Side-chain variants of an antibody Fv against DNA polymerase III subunit chi

The surface that the binder covered on DNA polymerase III subunit chi from Neisseriales consisted of a helical face rich in arginine and lysine, the loops at either end of it, and adjoining strands bearing aromatic side chains. The binder was an antibody Fv, and each variant was compared with the best design up to that point, called the reference. All structures and effects were computed rather than measured, the effects by comparing predicted interfaces.

Target sequence: MTQIDFYHHVADPAGFACRLAATVIRHGERLTVLLADEAALAGFDTRLWSFPPQGFVPHVRLDDPLAAETPVLLTTALPATPVTGVLLNLSLGEPANFTAYPRILEIVGEDDAQLARARDVARAYKRAGLDTTYHDMAGR

Starting design: VH: QVQLVQSGAEVKKPGASVKVSCKASGYRFRYSFMNWVRQAPGQGLEWMGEILLVGSDTYYDEKFQGRVTMTRDTSISTAYMELSRLRSDDTAVYYCARSKLVRDGSFDYWGQGTTVTVSS VL: DIQMTQSPSFLSASVGDRVTITCRASQSIYSYLAWYQQKPEKAPKRLIYKASNLASGVPSRFSGSGSGTEFTLTISSLQPEDFATYYCQQSKDEPTTFGQGTKLEIK

Computed backbone of the complex, before any changes:
């Protein structure tokens, strides 16, 4: 039942991820963001703090005492049981327990490494029989 | 308009090699796979393999392992398929066909086909 | 490897008929099935992708249905230009595989 949303042809993946996080919480949902490692998490955290003229995106680490009250949760390792209905995958591959999430957001940048990663992640979702929706972001 | 234009017909002797080209236009070449499919006279479609046009990763059908090489030149938006040690049962029409990187894996555009005849 | 079996191998029908071609997979492919039309001496043309989605520019008389291991292509009112061979393709796993084809003859 997991729904996959691929956003491809994205010129600035980190900036787009911030806009997605803002959109998810504006719709009243909570979001877990999976990052590849601690350096990537720190970088995205910095990007979220400096992100918008349009509003603050409240966020903490998934292991923070305030996690239950915070709409955006950052982690490098997913919990065994999902704590949000939406997962934004900014890691290097498909999440280990991805069928446990009702919805997963994937961003595809334009460099060779991101395109190769997108191929592998898309194949994993396809082999699991998941339907995917594709959003072409060219020129946006 | 998306177009895939293939090189012309080839006649080869057994033991030779053939290299078929497929020039793409009308889309971003790097964001796709190029697939190669052949069809012997009066027969069905046979998938030979694919090349990821970014990074040039390949996957070949087991039947063609060791005889087929798929390459690409992104500067001229062209994919290539080379089949070596040809035999008479390699006589077929060879097609290139595009599939999108993160889509369902079906082939949305096909080249016109290249006839390869292998005669003893 | 996933084997794809089409039936019938040959079909003869009149203009205006409703025709159905079936495709069976040796294991579940979920909805990762496409249908192609190939006219003599021409490249195949995609008709249906993801089991039931009509490809751009394809007449609405073509439709696809099914999931898992059994799939159908339906032509609701056969036209003279529909004389062709039809192939299904699974794209769930590599190697991607085709059915053996169904030749449709128009009487």
């Amino acid at each position: 039942m997991t729904q996959i949303d691929f956003y491809h042809h994205v010129a600035d993946p980190a900036g787009f991820a911030c806009r997605l996080a803002a959109t998810v919480i504006r719709h009243g949902e909570r979001l877990t963001v999976l990052l590849a490692d601690e350096a990537a998490l720190a970088g995205f955290d910095t990007r979220l703090w400096s992100f918008p003229p349009q509003g603050f995106v409240p966020h903490v680490r998934l292991d923070d005492p305030l996690a239950a009250e915070t709409p955006v949760l950052l982690t490098t390792a997913l919990p065994a049981t999902p704590v949000t209905g939406v997962l934004l995958n900014l890691s290097l591959g498909e999440p280990a327990n991805f069928t446990a999430y009702p919805r997963i957001l994937e961003i595809v940048g334009e460099d060779d490494a991101q395109l190769a990663r997108a191929r592998d992640v898309a194949r994993a979702y396809k082999r699991a029989g998941l339907d995917t929706t594709y959003h072409d972001m060219a020129g946006r | 308009q998306v177009q895939l234009v293939q090189s012309g017909a080839e006649v080869k002797k057994p033991g030779a090699s053939v290299k078929v080209s497929c020039k793409a236009s009308g889309y971003r070449f790097r964001y796709s796979f190029m697939n190669w499919v052949r069809q012997a006279p009066g027969q069905g479609l046979e998938w030979m393999g694919e090349i990821l046009l970014v990074g040039s990763d390949t996957y070949y059908d087991e039947k063609f392992q060791g005889r087929v090489t798929m390459t690409r030149d992104t500067s001229i938006s062209t994919a290539y398929m080379e089949l070596s040690r040809l035999r008479s049962d390699d006589t077929a029409v060879y097609y290139c066909a595009r599939s999108k990187l993160v889509r369902d894996g079906s082939f949305d555009y096909w080249g016109q086909g290249t006839t390869v005849t292998v005669s003893s | 490897d996933i084997q794809m079996t089409q039936s019938p191998s040959f079909l003869s029908a009149s203009v205006g008929d409703r025709v159905t071609i079936t495709c069976r997979a040796s294991q579940s492919i979920y909805s990762y099935l496409a249908w192609y039309q190939q006219k003599p001496e021409k490249a195949p043309k995609r008709l249906i992708y993801k089991a039931s989605n009509l490809a751009s520019g394809v007449p609405s008389r073509f439709s696809g249905s099914g999931s898992g291991t059994e799939f159908t292509l339906t032509i609701s009112s056969l036209q003279p230009e529909d004389f062709a061979t039809y192939y299904c393709q699974q794209s769930k796993d590599e190697p991607t595989t085709f059915g053996q084809g169904t030749k449709l003859e128009i009487k």

Residues were numbered sequentially along each chain, not by an antibody convention. Binder positions are marked heavy or light throughout. In the starting model, the heavy chain covered the strands and the early part of the helix, while the light chain met the far end of the helix and the following loop.

The first step, heavy D57N, was predicted to impair binding relative to the starting design. Heavy Asp57, in CDR-H2, had formed a salt bridge with target Arg119. Asparagine has nearly the same shape but no charge, so loss of the ion pair was the likely cause, although the variant could not be placed reliably enough to confirm it.

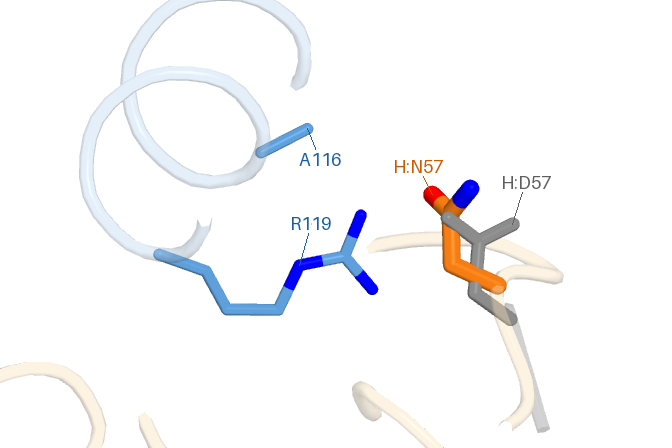
Heavy D57N near target Ala116 and Arg119, with the old side chain in gray, the new one in orange and target residues in blue. Throughout, dashed lines are the polar contacts of just the one model drawn; some don't hold up in repeat predictions, and the text doesn't count them.

With light Y30R, predicted binding was much weaker. Light Tyr30, in CDR-L1, had rested against target Ala128 and Gly129, where small residues leave the end of the helix accessible to a flat ring. No dependable arrangement emerged for the arginine. It presumably replaced that ring poorly, and it also brought positive charge toward target Lys126 and Arg127.

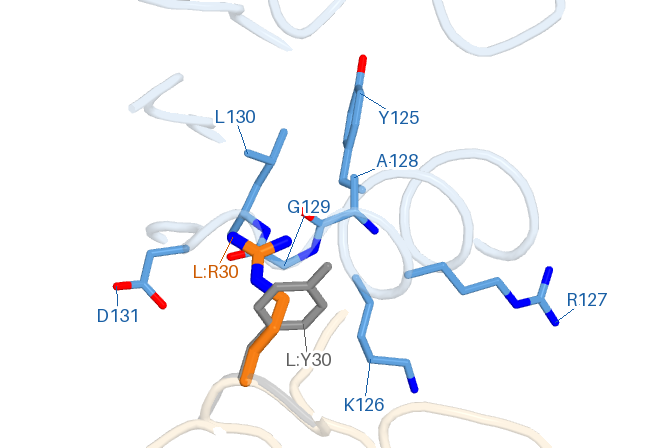
Light Y30R, superimposed on the earlier design's pose, with target residues Tyr125 to Asp131.

The double mutation light Y30H + light K92H also weakened predicted binding. It altered both the ring lying on target Ala128 and Gly129 and the CDR-L3 lysine lying against target Arg127. Histidine offers less ring surface than tyrosine and less reach than lysine, but the new contacts were uncertain, and this step alone could not apportion the loss.

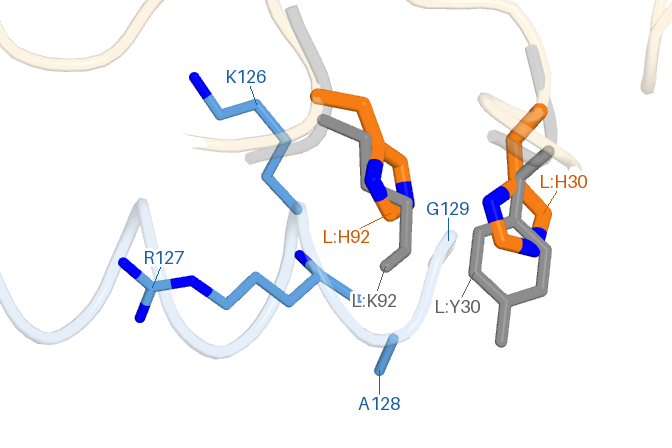
Light Y30H + light K92H beside target Lys126, Arg127, Ala128 and Gly129.

Predicted binding was weaker for heavy D57E + light D93G. In the reference, these aspartates paired with target Arg119 and Arg127, respectively. Glutamate keeps the charge but carries it one methylene farther out, whereas glycine removes it and could loosen CDR-L3. Either mutation might have been responsible, and the modelled complex was too uncertain to distinguish them.

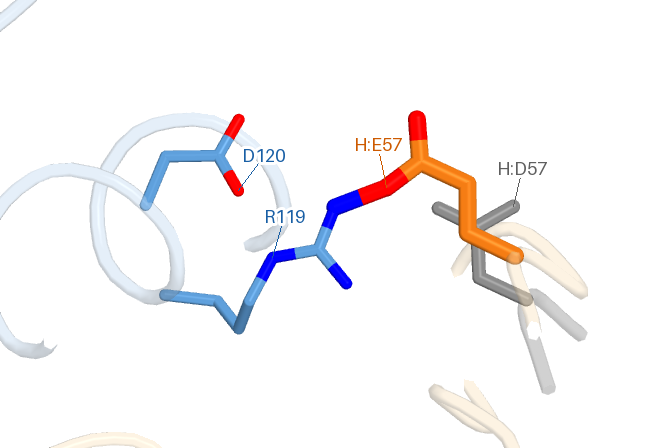
Heavy D57E with target Arg119 and Asp120.

Taken alone, light Y30H was predicted to impair binding, so this substitution was harmful even with light Lys92 intact. The position of the histidine remained unresolved. Its smaller, more polar ring probably covered target Ala128 and Gly129 less well than tyrosine had.

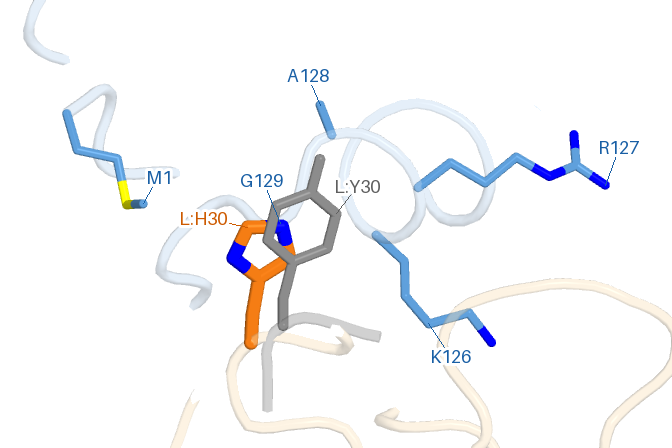
Light Y30H with target Met1 and residues Lys126 to Gly129.

In CDR-H3, heavy L101Y gave weaker predicted binding. The leucine had fitted against target Leu115 and Arg119, one helical turn apart, where the hydrocarbon part of an arginine can extend a nonpolar patch. A longer, rigid tyrosine may have been hard to accommodate there, though no trustworthy geometry was obtained for it.

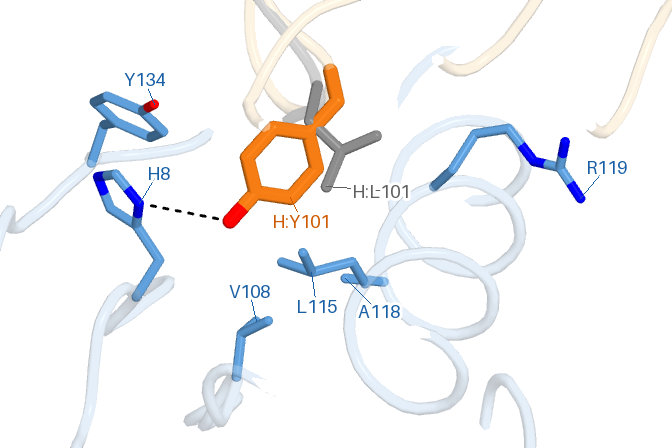
Heavy L101Y among target His8, Val108, Leu115, Ala118, Arg119 and Tyr134.

Light Y30T was predicted to impair binding severely, and the starting design remained the reference. The contacts of the threonine could not be established, but a short, branched side chain would be unlikely to span target Ala128 and Gly129 as tyrosine had. That histidine cost less than either threonine or arginine suggested that a flat ring mattered here.

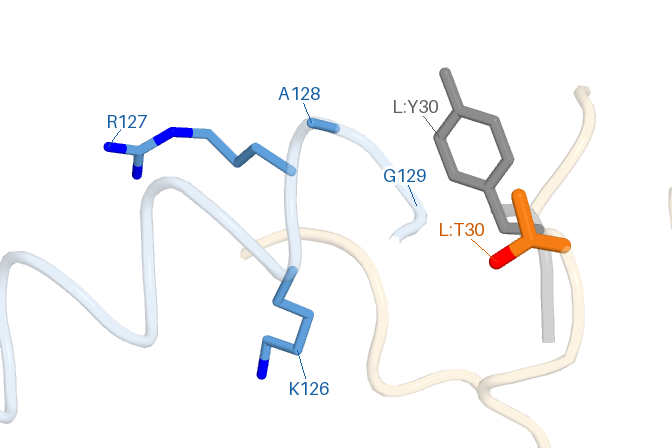
Light Y30T opposite target Lys126, Arg127, Ala128 and Gly129.

Heavy V54A made predicted binding much stronger, and this variant became the reference. The CDR-H2 alanine touched target Asp112 and Leu115, just as the valine had, while heavy Asp57 gained close packing against its salt-bridge partner, target Arg119. Removing two methyl groups thus sacrificed neither neighbour and may have relieved crowding, allowing the loop to settle against the helix.

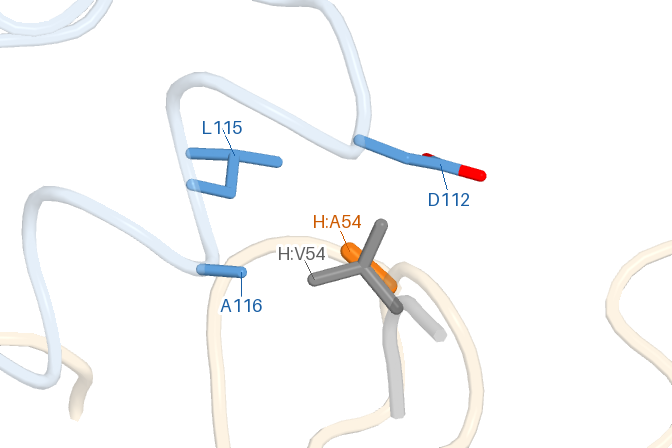
Heavy V54A with target Asp112, Leu115 and Ala116.

On this background, heavy R30K weakened predicted binding. In the reference, heavy Arg30 of CDR-H1 made both a salt bridge with target Asp112 and a hydrogen bond to the backbone of target Glu110. Lysine retained only the salt bridge. The branched guanidinium group of arginine can serve separate acceptors more readily than a single amine, which plausibly explained why conserving the charge was insufficient.

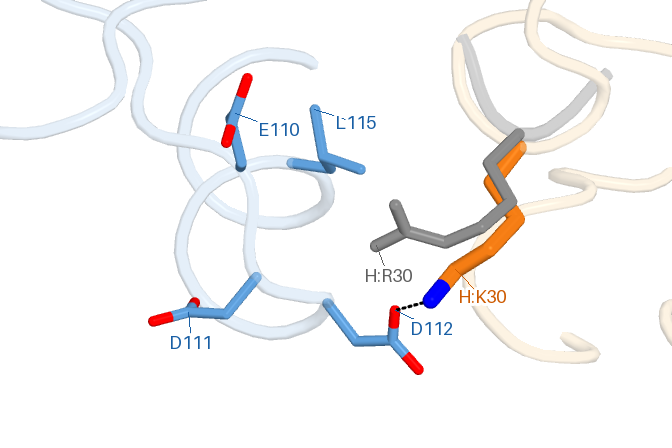
Heavy R30K near target Glu110, Asp111, Asp112 and Leu115.

Heavy V102L was predicted to improve binding and was carried forward with heavy V54A. The valine, in CDR-H3, had contacted target Phe6, Ala118, Ala122 and Tyr134, between the helix and the strands. Leucine exchanged the contact with target Ala122 for one with target His8 and lost the backbone hydrogen bond to target Tyr134. Elsewhere, light Tyr30 gained a hydrogen bond to the backbone of target Arg127, while heavy Arg28 lost its salt bridge with target Glu110 and heavy Arg103 its hydrogen bond to target His8. Better filling of a largely nonpolar pocket may have outweighed these polar losses.

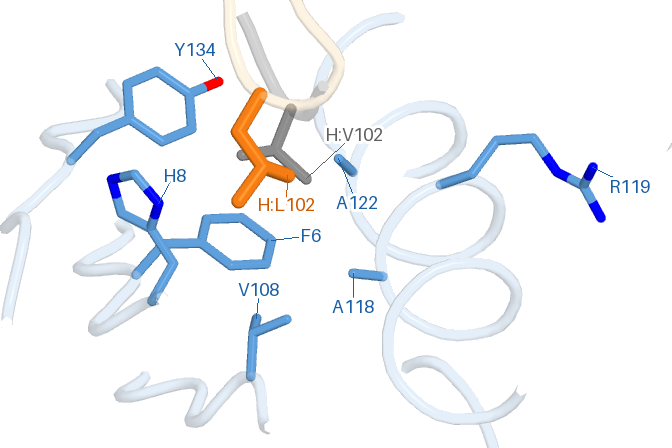
Heavy V102L among target Phe6, His8, Val108, Ala118, Arg119, Ala122 and Tyr134.

Predicted binding was stronger with heavy L53A + heavy S56G, and both mutations entered the reference. Neither CDR-H2 position touched the target consistently before or after, so contacts did not explain the gain. Smaller residues might have eased the loop conformation that presents heavy Leu52, Ala54 and Asp57, but neither mutation was tested separately.

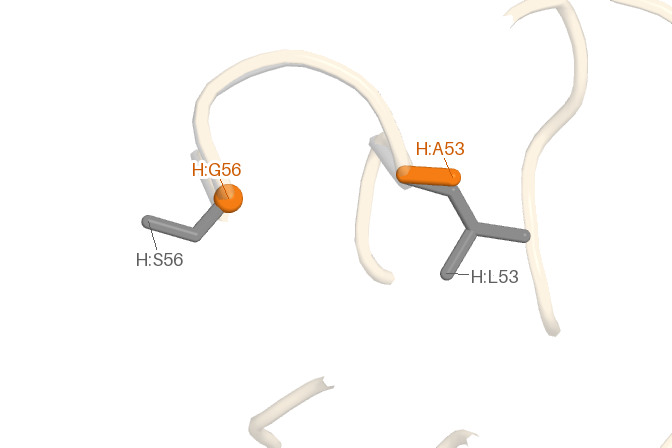
Heavy L53A + heavy S56G, with no target residue near enough to be shown.

For light K92W, predicted binding was much weaker. The lysine had lain against target Arg127; tryptophan kept that contact and added packing and a backbone hydrogen bond with target Lys126. Heavy Tyr31 also gained contact with target Glu110, and heavy Leu102 a backbone hydrogen bond to target Tyr134. However, heavy Phe33 parted from target Arg123, and light Tyr30 lost both its contact with target Ala128 and its hydrogen bond to target Arg127. The bulky indole appeared to make its local contacts at the expense of the fit elsewhere.

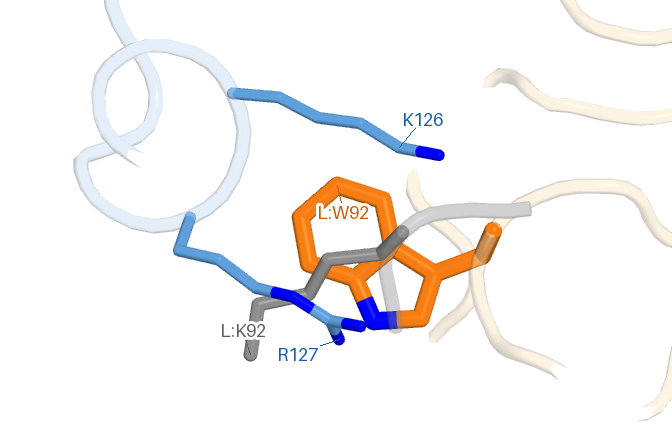
Light K92W beside target Lys126 and Arg127.

The combination heavy Y31F + heavy L102R was predicted to impair binding greatly. Heavy Phe31 preserved the tyrosine's contacts with target His9 and Leu115 and added target Glu110. Heavy Arg102 kept the leucine's partners, reached target Val108 and Ala122, and formed hydrogen bonds to target His8 and, through the backbone, Tyr134. Light Tyr32 gained a hydrogen bond to the backbone of target Leu130, and light Lys50 a salt bridge with target Asp131. Against these gains, heavy Phe33 lost target Arg123, and light Tyr30 and Lys92 lost their interactions with target Arg127. Burying a charge in the nonpolar pocket was a plausible cost, but removal of the heavy Tyr31 hydroxyl could not be excluded as a cause.

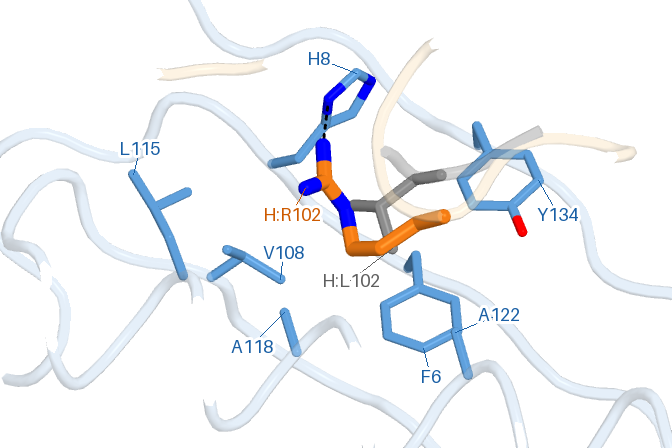
Heavy L102R among target Phe6, His8, Val108, Leu115, Ala118, Ala122 and Tyr134.

Light Y30F left predicted binding essentially unchanged, and the reference kept its tyrosine. Phenylalanine still covered target Ala128 and Gly129 but could not donate the hydrogen bond to the backbone of target Arg127. Together with the arginine, histidine and threonine variants of the starting design, this implied that the six-membered ring supplied most of the benefit and the hydroxyl little.

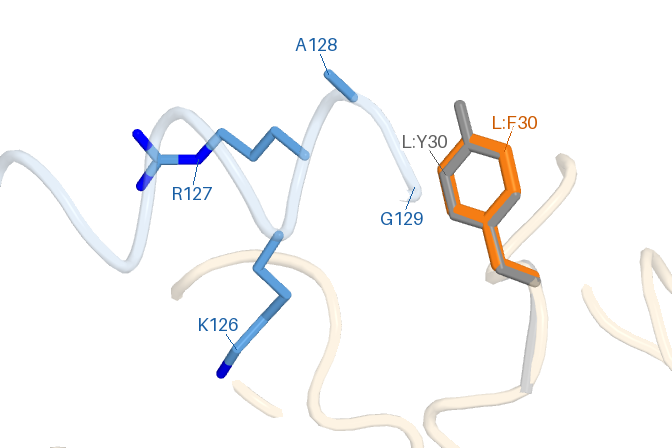
Light Y30F with target Lys126, Arg127, Ala128 and Gly129.

The best design of the series carried heavy L53A + V54A + S56G + V102L with an unaltered light chain. Its interface was modelled with confidence, and its predicted binding was much stronger than that of the starting design.

Final design: VH: QVQLVQSGAEVKKPGASVKVSCKASGYRFRYSFMNWVRQAPGQGLEWMGEILAAGGDTYYDEKFQGRVTMTRDTSISTAYMELSRLRSDDTAVYYCARSKLLRDGSFDYWGQGTTVTVSS VL: DIQMTQSPSFLSASVGDRVTITCRASQSIYSYLAWYQQKPEKAPKRLIYKASNLASGVPSRFSGSGSGTEFTLTISSLQPEDFATYYCQQSKDEPTTFGQGTKLEIK

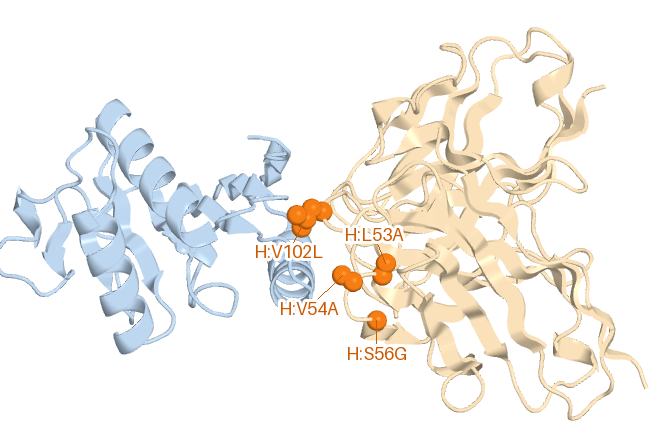
The whole final complex, with the target in pale blue, the binder in pale orange and the side chains that differ from the start as orange spheres.

Overall, the predictions favored a binder that met the basic helix with acidic side chains: heavy Asp57 at target Arg119, heavy Glu50 and light Glu94 at target Arg123, and light Asp93 and Glu94 at target Arg127. Of these, only heavy Asp57 was probed alone. At the acidic start of the helix, arginine was preferred to lysine at heavy position 30. The nonpolar contacts were best served by leucines at heavy positions 101 and 102, a small alanine at heavy position 54, and tyrosine or phenylalanine at light position 30, with alanine and glycine favored as a pair at heavy positions 53 and 56.

The predictions argued against neutralizing heavy Asp57, giving up the six-membered ring at light position 30, or placing large aromatic residues at heavy position 101 or light position 92. Less certainly, they disfavored a charge in the pocket around heavy position 102. On this surface, side chains of suitable size and polarity were a better guide to predicted binding than added contacts.